The surface to be covered is the exposed edge of a β-sheet, where a strand near the target's N-terminus lies beside its C-terminal strand. It offers backbone for pairing and hydrophobic patches bordered by lysines. The target is a T9SS sorting signal type C domain-containing protein from Flavobacterium sp. Root420, and our design is an 83-residue minibinder.

Target sequence: MKDKTIKVTSAKENIKEVTIFDISGKMIYTKTKVNSSELHLSNLQSGNQVLLAKVTLENDYVVTKKVLFQ

Starting binder: SSYTAYINLDDPNNPFAYVEDHELAGRGIVVRMELREDPRTGRVRARLIVRDRSGRVLRVRESDYVDSVDEAFAILMRMRREV

Predicted starting complex, target first:
């Protein structure tokens, strides 16, 4: 099983919250009050090749990204 | 082996994170794998970039835009297997 790592970076606003969902919509990770321009997520144990990352910035702007692992 | 996905919030028009594959670091290379959506059409293309340890680009491969994410992903995986 390969370890999955996600690195989130923001150049302008600090990150408030990151939530990771699988394709069924199940929340598999959440971190609030990140308070940093970076977040490193390691050791994500999911059998899914597709994850959805919801990132909320401190100005409440929300960015959603699809993460495709091999 | 581990994969690292990078979510760069400075590119809001691309709905996909890119992934770096470090399995070939013993050969002195890192493989970056991307999907990119054309915001006008919703079509998706695969892009694969091979870099050496210094970050120098050794190779870039791109697909045509295709209609489905699944098809673009399959192309990307084929390109990866050919590295």
């Amino acid at each position: 099983m390969k370890d999955k790592t996600i690195k989130v970076t923001s150049a302008k606003e600090n990150i408030k919250e990151v939530t990771i969902f699988d394709i069924s919509g199940k929340m598999i990770y959440t971190k609030t009050k990140v308070n940093s321009s970076e977040l490193h997520l390691s050791n994500l144990q999911s059998g899914n090749q597709v994850l959805l990352a919801k990132v909320t910035l401190e100005n409440d702007y929300v960015v959603t990204k699809k993460v495709l692992f091999q | 082996s581990s994969y690292t996905a990078y979510i760069n919030l400075d590119d809001p028009n691309n709905p996909f994170a890119y992934v770096e594959d470090h399995e070939l670091a013993g050969r002195g290379i890192v493989v970056r794998m991307e999907l990119r959506e054309d915001p006008r059409t919703g079509r998706v293309r695969a892009r694969l970039i091979v870099r050496d340890r210094s970050g120098r680009v050794l190779r870039v491969r791109e697909s045509d835009y295709v209609d489905s994410v699944d098809e673009a992903f399959a192309i990307l995986m084929r390109m990866r297997r050919e590295v």

Every structure and outcome we will see is computed, and none is measured.

At the start, the binder's first strand and the residue after it pair with the target backbone from Asp3 to Thr9. The following loop runs along target Lys65 to Leu68, and a helix meets target Leu68 and Gln70. Each trial mutates the binder and is compared with the baseline, the best design so far.

## Trial 1: P15N

We begin with P15N, and predicted affinity is lower. Binder Pro15, in the loop, makes a backbone hydrogen bond with target Lys66, whereas the asparagine variant cannot be placed reliably on the target. Proline restricts the backbone, so it may hold this loop in a useful shape.

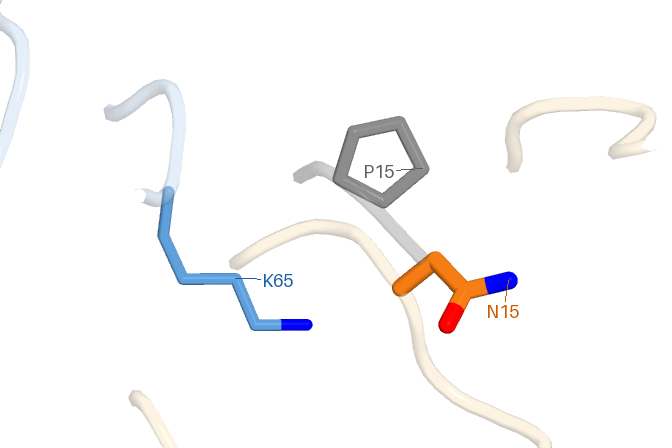
P15N near target Lys65, with the old side chain gray, the new one orange and the target's residues blue. Dashes in these pictures mark polar contacts in a single prediction; the discussion ignores those that don't recur across predictions.

## Trial 2: D10Y and A17K

Together, D10Y and A17K have a negative predicted effect. In the binder's loop, Asp10 hydrogen-bonds to the backbone of target Ala11, while Ala17 pairs with target Lys66 and touches Val67. No dependable complex emerges with the larger side chains. Losing the aspartate could be responsible, as could adding positive charge near target lysines.

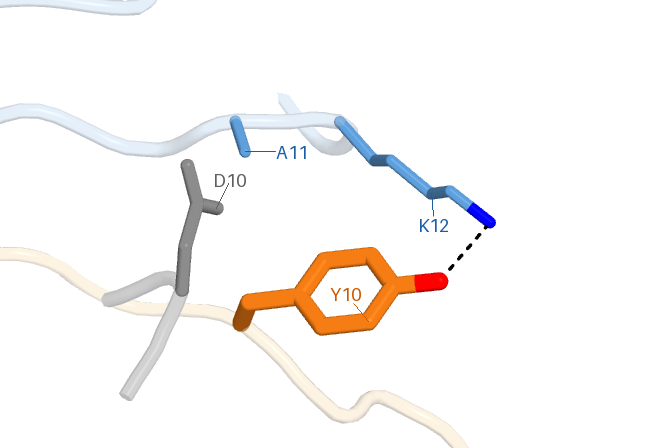
D10Y beside target Ala11 and Lys12.

## Trial 3: A5L

A5L is inferior by the score. Binder Ala5, in the first strand, pairs with target Thr5 and Lys7 and rests against Ile6 and Phe69. Leucine might seem suited to those hydrophobic neighbours, yet the binding mode becomes uncertain. The likely reading is that the paired strands leave little room here.

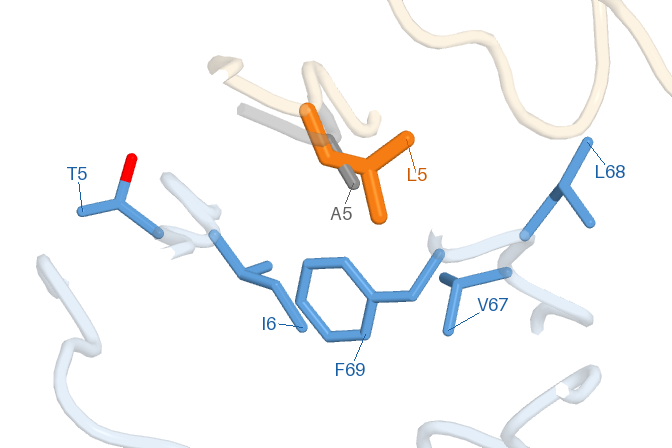
A5L among target Thr5, Ile6, Val67, Leu68 and Phe69.

## Trial 4: A5K, F16N, A17I and F73H

With A5K, F16N, A17I and F73H, predicted affinity is lower. Both binder alanines grow, while Phe16 in the loop and Phe73 in the helix, which both touch target Leu68, become more polar. The variant has no well-defined position on the target. Crowding and lost hydrophobic contact are both plausible, and we cannot separate them.

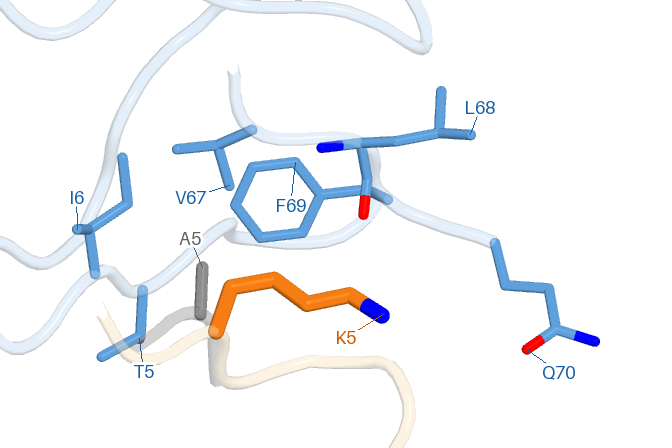
A5K with target Thr5, Ile6 and Val67 through Gln70.

## Trial 5: Y6W and P15L

The predicted effect of Y6W with P15L is negative. Binder Tyr6 lies along target Lys7 from the first strand, and Pro15 bonds to the backbone of target Lys66. We get no trustworthy view of the new contacts. This is a second setback on replacing the proline, although the bulkier tryptophan may contribute.

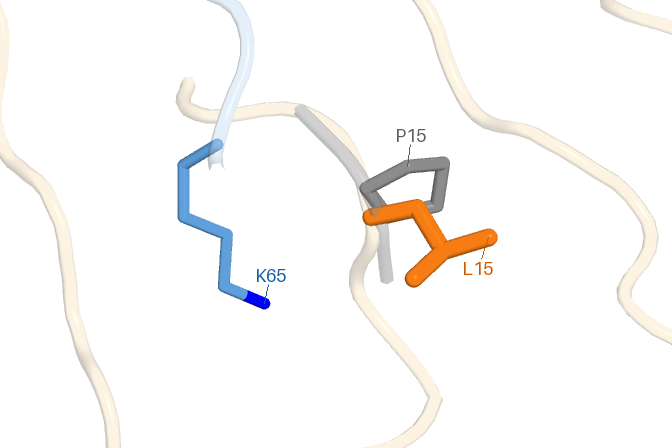
P15L near target Lys65.

## Trial 6: F16K

For F16K, predicted affinity is lower. Binder Phe16 lies against target Lys66 and Leu68, and with lysine in its place the docking is unresolved. A positive charge is probably unwelcome beside target Lys65 and Lys66, and the ring may also help organize the loop.

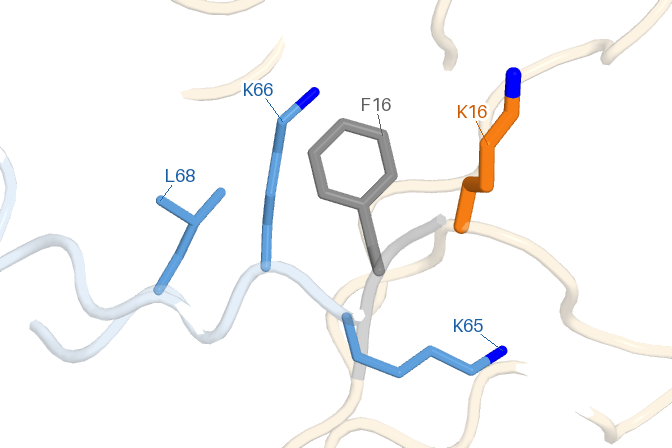
F16K laid onto the earlier design's pose, with target Lys65, Lys66 and Leu68.

## Trial 7: S2Q, Y3W, T4I and M77F

S2Q, Y3W, T4I and M77F make a design that is inferior by the score. At the binder's N-terminus, Ser2 grazes target Asp3, Tyr3 hydrogen-bonds to target Lys2 and Gln70, and Thr4 touches target Thr5 and Lys7. Binder Met77 meets Gln70 from the helix. All four side chains grow, and no convincing arrangement remains, perhaps because this end becomes overcrowded.

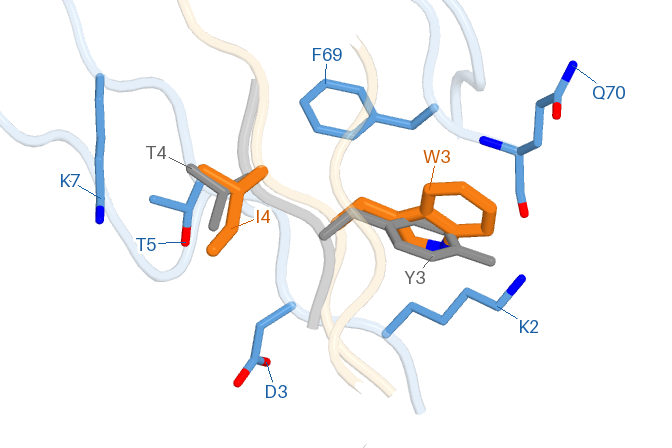
Y3W and T4I with target Lys2, Asp3, Thr5, Lys7, Phe69 and Gln70.

## Trial 8: F73Y

F73Y leaves predicted affinity about the same. The ring on the binder's helix still touches target Leu68, and its new hydroxyl allows a hydrogen bond to the backbone of target Phe69. That bond may only repay the cost of taking the hydroxyl out of water. The starting design remains the baseline.

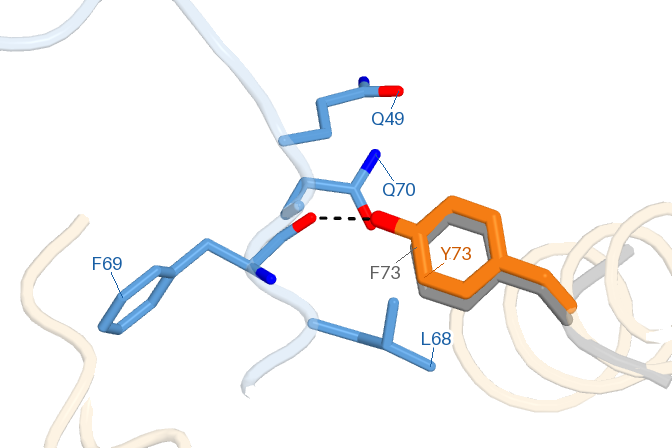
F73Y with target Gln49, Leu68, Phe69 and Gln70.

## Trial 9: Y3S and F73Y

Combine Y3S with F73Y, and predicted affinity is higher. Binder Ser3 gives up the tyrosine's hydrogen bonds to target Lys2 and Gln70, but still pairs with Thr5 and touches Phe69. Binder Tyr73 again bonds to the Phe69 backbone. Since F73Y alone was neutral, the gain points to Y3S, at least alongside Tyr73. A smaller side chain may let the strand settle more easily. Both mutations enter the baseline.

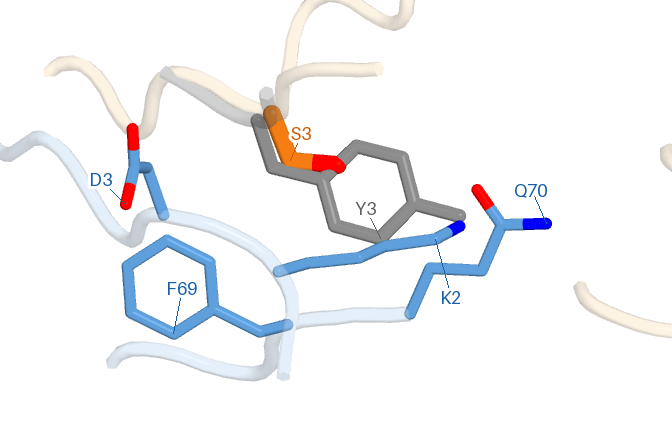
Y3S with target Lys2, Asp3, Phe69 and Gln70.

## Trial 10: N14S and A17E

N14S with A17E has a strongly negative predicted effect. Binder Asn14 began with a backbone hydrogen bond to target Lys65, and Ala17 sits against target Val67. The variant cannot be positioned with any certainty. Glutamate might complement the nearby lysines, but a long, charged side chain may fit poorly against valine. The serine's share is unknown.

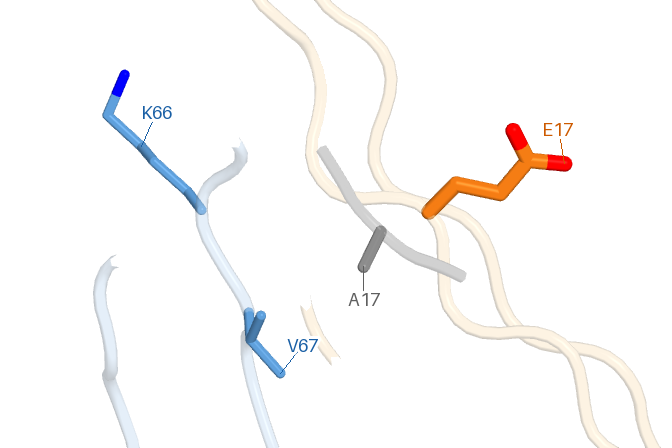
A17E laid onto the earlier design's pose, beside target Lys66 and Val67.

## Trial 11: Y73M

Y73M is inferior by the score. Binder Tyr73 touches target Leu68 and bonds to the backbone of Phe69, while the methionine variant yields no reliable complex. Because phenylalanine served about as well as tyrosine earlier, the loss of the rigid ring probably matters more than the loss of the hydroxyl.

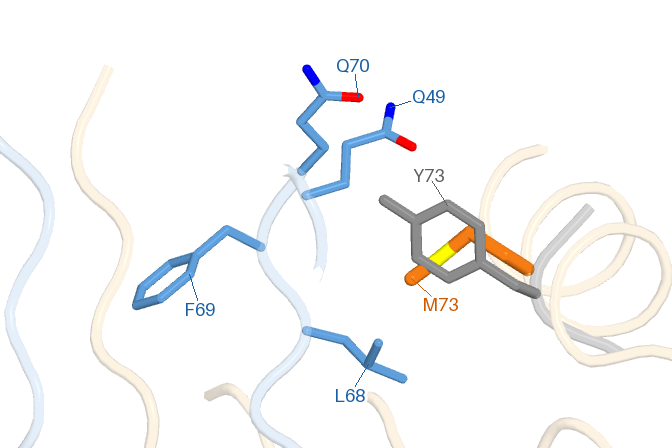
Y73M with target Gln49, Leu68, Phe69 and Gln70.

## Trial 12: I7E, L9V, D21S and E23D

Predicted affinity is lower with I7E, L9V, D21S and E23D. Here we can compare contacts. Binder Glu7 keeps the strand pairing but loses isoleucine's contacts with target Ile6 and Val67. Binder Val9 still reaches target Val55, Leu57 and Val63, but no longer Val8. Binder Ser21 loses a faint contact with target Gln70, and Asp23 loses the salt bridge to target Lys2. A new backbone hydrogen bond from binder Asn8 to target Lys65 does not compensate. Pairing survives, so thinner hydrophobic contact is a reasonable suspect.

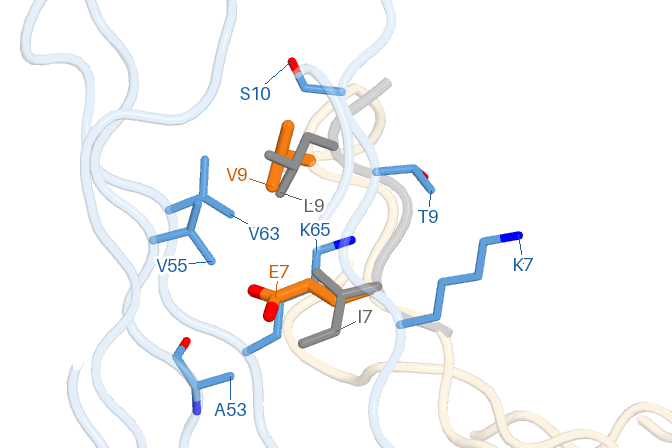
I7E and L9V with target Lys7, Thr9, Ser10, Ala53, Val55, Val63 and Lys65.

## Trial 13: L35I and Y73F

L35I and Y73F are far inferior by the score. Binder Leu35, on the third strand, and Tyr73 both touch target Leu68, and the altered pair gives no credible docking. Phenylalanine was tolerated before, which casts suspicion on the β-branched isoleucine. However, the hydroxyl could matter more now that binder position 3 is serine.

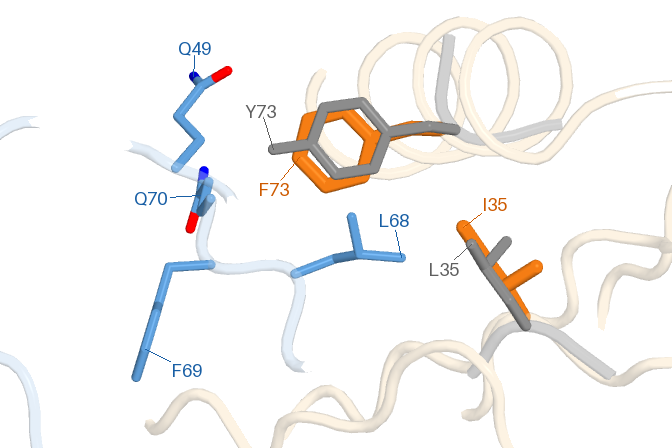
Y73F and L35I laid onto the earlier design's pose, with target Gln49, Leu68, Phe69 and Gln70.

## Trial 14: E23D

By itself, E23D has an essentially neutral predicted effect. Shortening this side chain in a binder loop reduces the salt bridge with target Lys2 to a glancing contact. That bridge seems to contribute little, which suggests that the loss in trial 12 involved the other mutations. The baseline keeps Glu23.

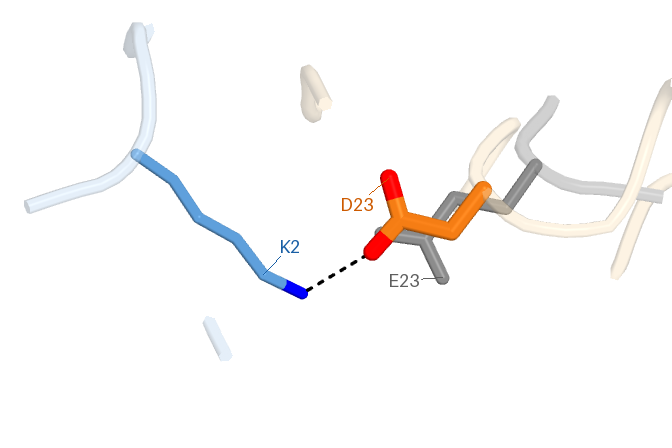
E23D beside target Lys2.

## Trial 15: F16Y, A17P, G26P and V30T

With F16Y, A17P, G26P and V30T, predicted affinity is much higher. Binder Tyr16 no longer holds phenylalanine's contacts with target Lys66 and Leu68. Binder Pro17 gives up the backbone pairing with Lys66 and lies against target Lys65 and Val67. Positions 26, in a loop, and 30, in the third strand, have no lasting target contact before or after.

The neighbours shift too. Binder Ala5 gains contact with target Val67, Asp10 reaches Lys12, and Pro15 bonds through its backbone to Lys65. Binder Leu9 loses touch with target Thr9 and Leu57, and Asp11 loses its bond to Lys65. The prolines may stiffen the binder in a favorable shape, but no single mutation can take the credit. All four join the baseline.

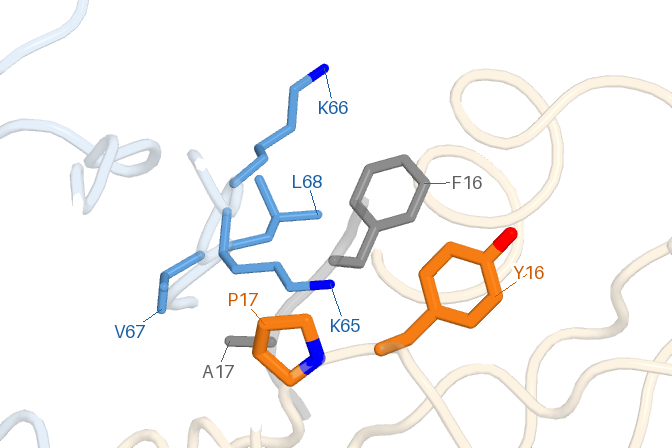
A17P and F16Y along target Lys65, Lys66, Val67 and Leu68.

## Trial 16: N8S and L9F

The predicted effect of N8S with L9F is strongly negative. Binder Asn8 only brushes target Thr9, while Leu9 pairs with it and nestles among target Ser10, Val55, Val63 and Lys65. The variant's placement is uncertain. Phenylalanine may be too broad for this patch, though we cannot clear the serine.

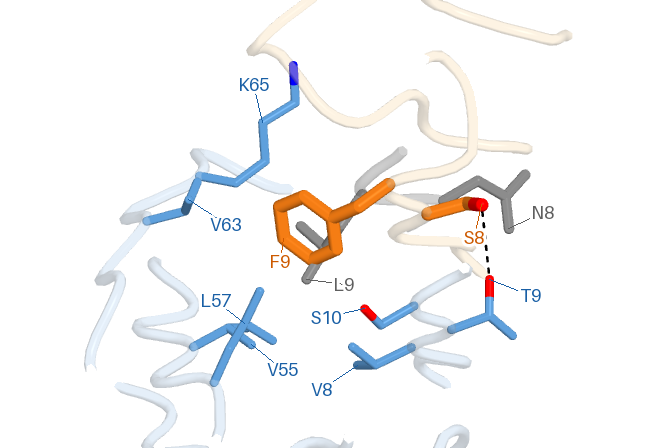
L9F and N8S with target Val8, Thr9, Ser10, Val55, Leu57, Val63 and Lys65.

## Trial 17: S3R and A5M

S3R and A5M bring much lower predicted affinity. Binder Ser3 and Ala5 both pair with the target strand and touch target Phe69, and Ala5 also meets Val67. Their long replacements leave no clear binding mode. This fits the idea of limited room, since every variant that enlarges either position has fared worse.

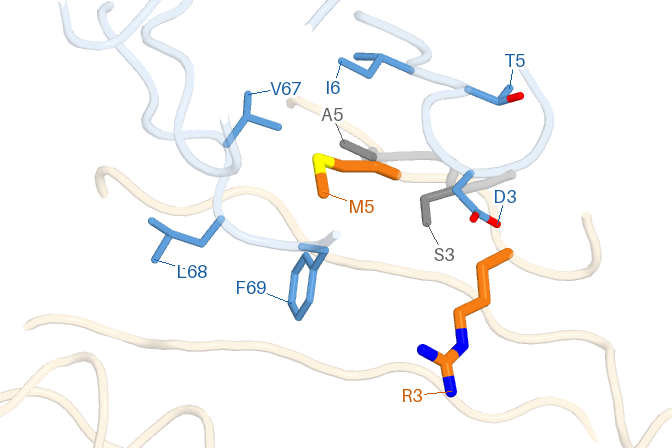
A5M and S3R with target Asp3, Thr5, Ile6, Val67, Leu68 and Phe69.

## Trial 18: N14M

N14M is superior by the score. In this baseline, binder Asn14 makes no persistent target contact, and neither does methionine. Elsewhere, binder Glu23 lies closer against target Lys2, while Ala5 loses contact with Val67 and Asp10 no longer rests against Lys12. These shifts do not explain the gain. The mutation is carried forward.

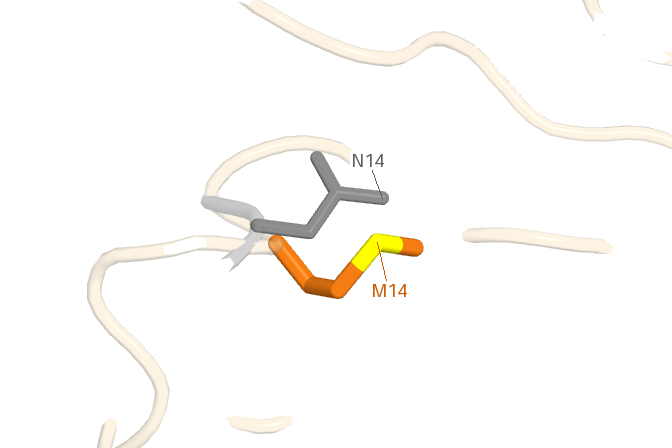
N14M, with no target residue close enough to be drawn.

## What the predictions favor

The best design overall carries Y3S, N14M, F16Y, A17P, G26P, V30T and F73Y. Its predicted affinity is much higher than the starting design's, and its interface is modelled with confidence.

Final binder: SSSTAYINLDDPNMPYPYVEDHELAPRGITVRMELREDPRTGRVRARLIVRDRSGRVLRVRESDYVDSVDEAYAILMRMRREV

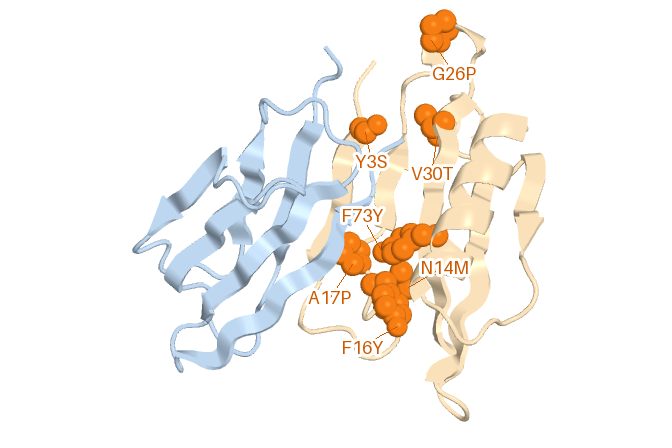
The whole final complex, with the target pale blue, the binder pale orange and the side chains that differ from the start as orange spheres.

The predictions favor a binder that extends the target's sheet, with positions 3, 5, 7 and 9 pairing along target Asp3 to Thr9. They favor small side chains at 3 and 5, facing target Phe69, and medium aliphatic ones at 7 and 9: isoleucine against target Ile6 and Val8, leucine against Val55 and Val63. Binder Asp10 continues the contact with hydrogen bonds to the backbone of target Ala11 and Lys12.

Along the target's C-terminal strand, the favored loop has proline at 15, an aromatic residue at 16 and a compact one at 17, with Pro17 against target Lys65 and Val67. Target Leu68 is best met by an aromatic ring at binder position 73, joined in the final design by Met77, with Leu35 best left alone. At the rim, binder Glu23 and Asp70 form salt bridges with target Lys2 and Lys66, although the first appears dispensable and the second is untested.

The predictions argue against bulk at binder positions 3 and 5, lysine at 16, and losing Pro15 or the ring at 73. With less certainty, because the mutations came in groups, they also argue against charge at 7 or 17 and against resizing Leu9.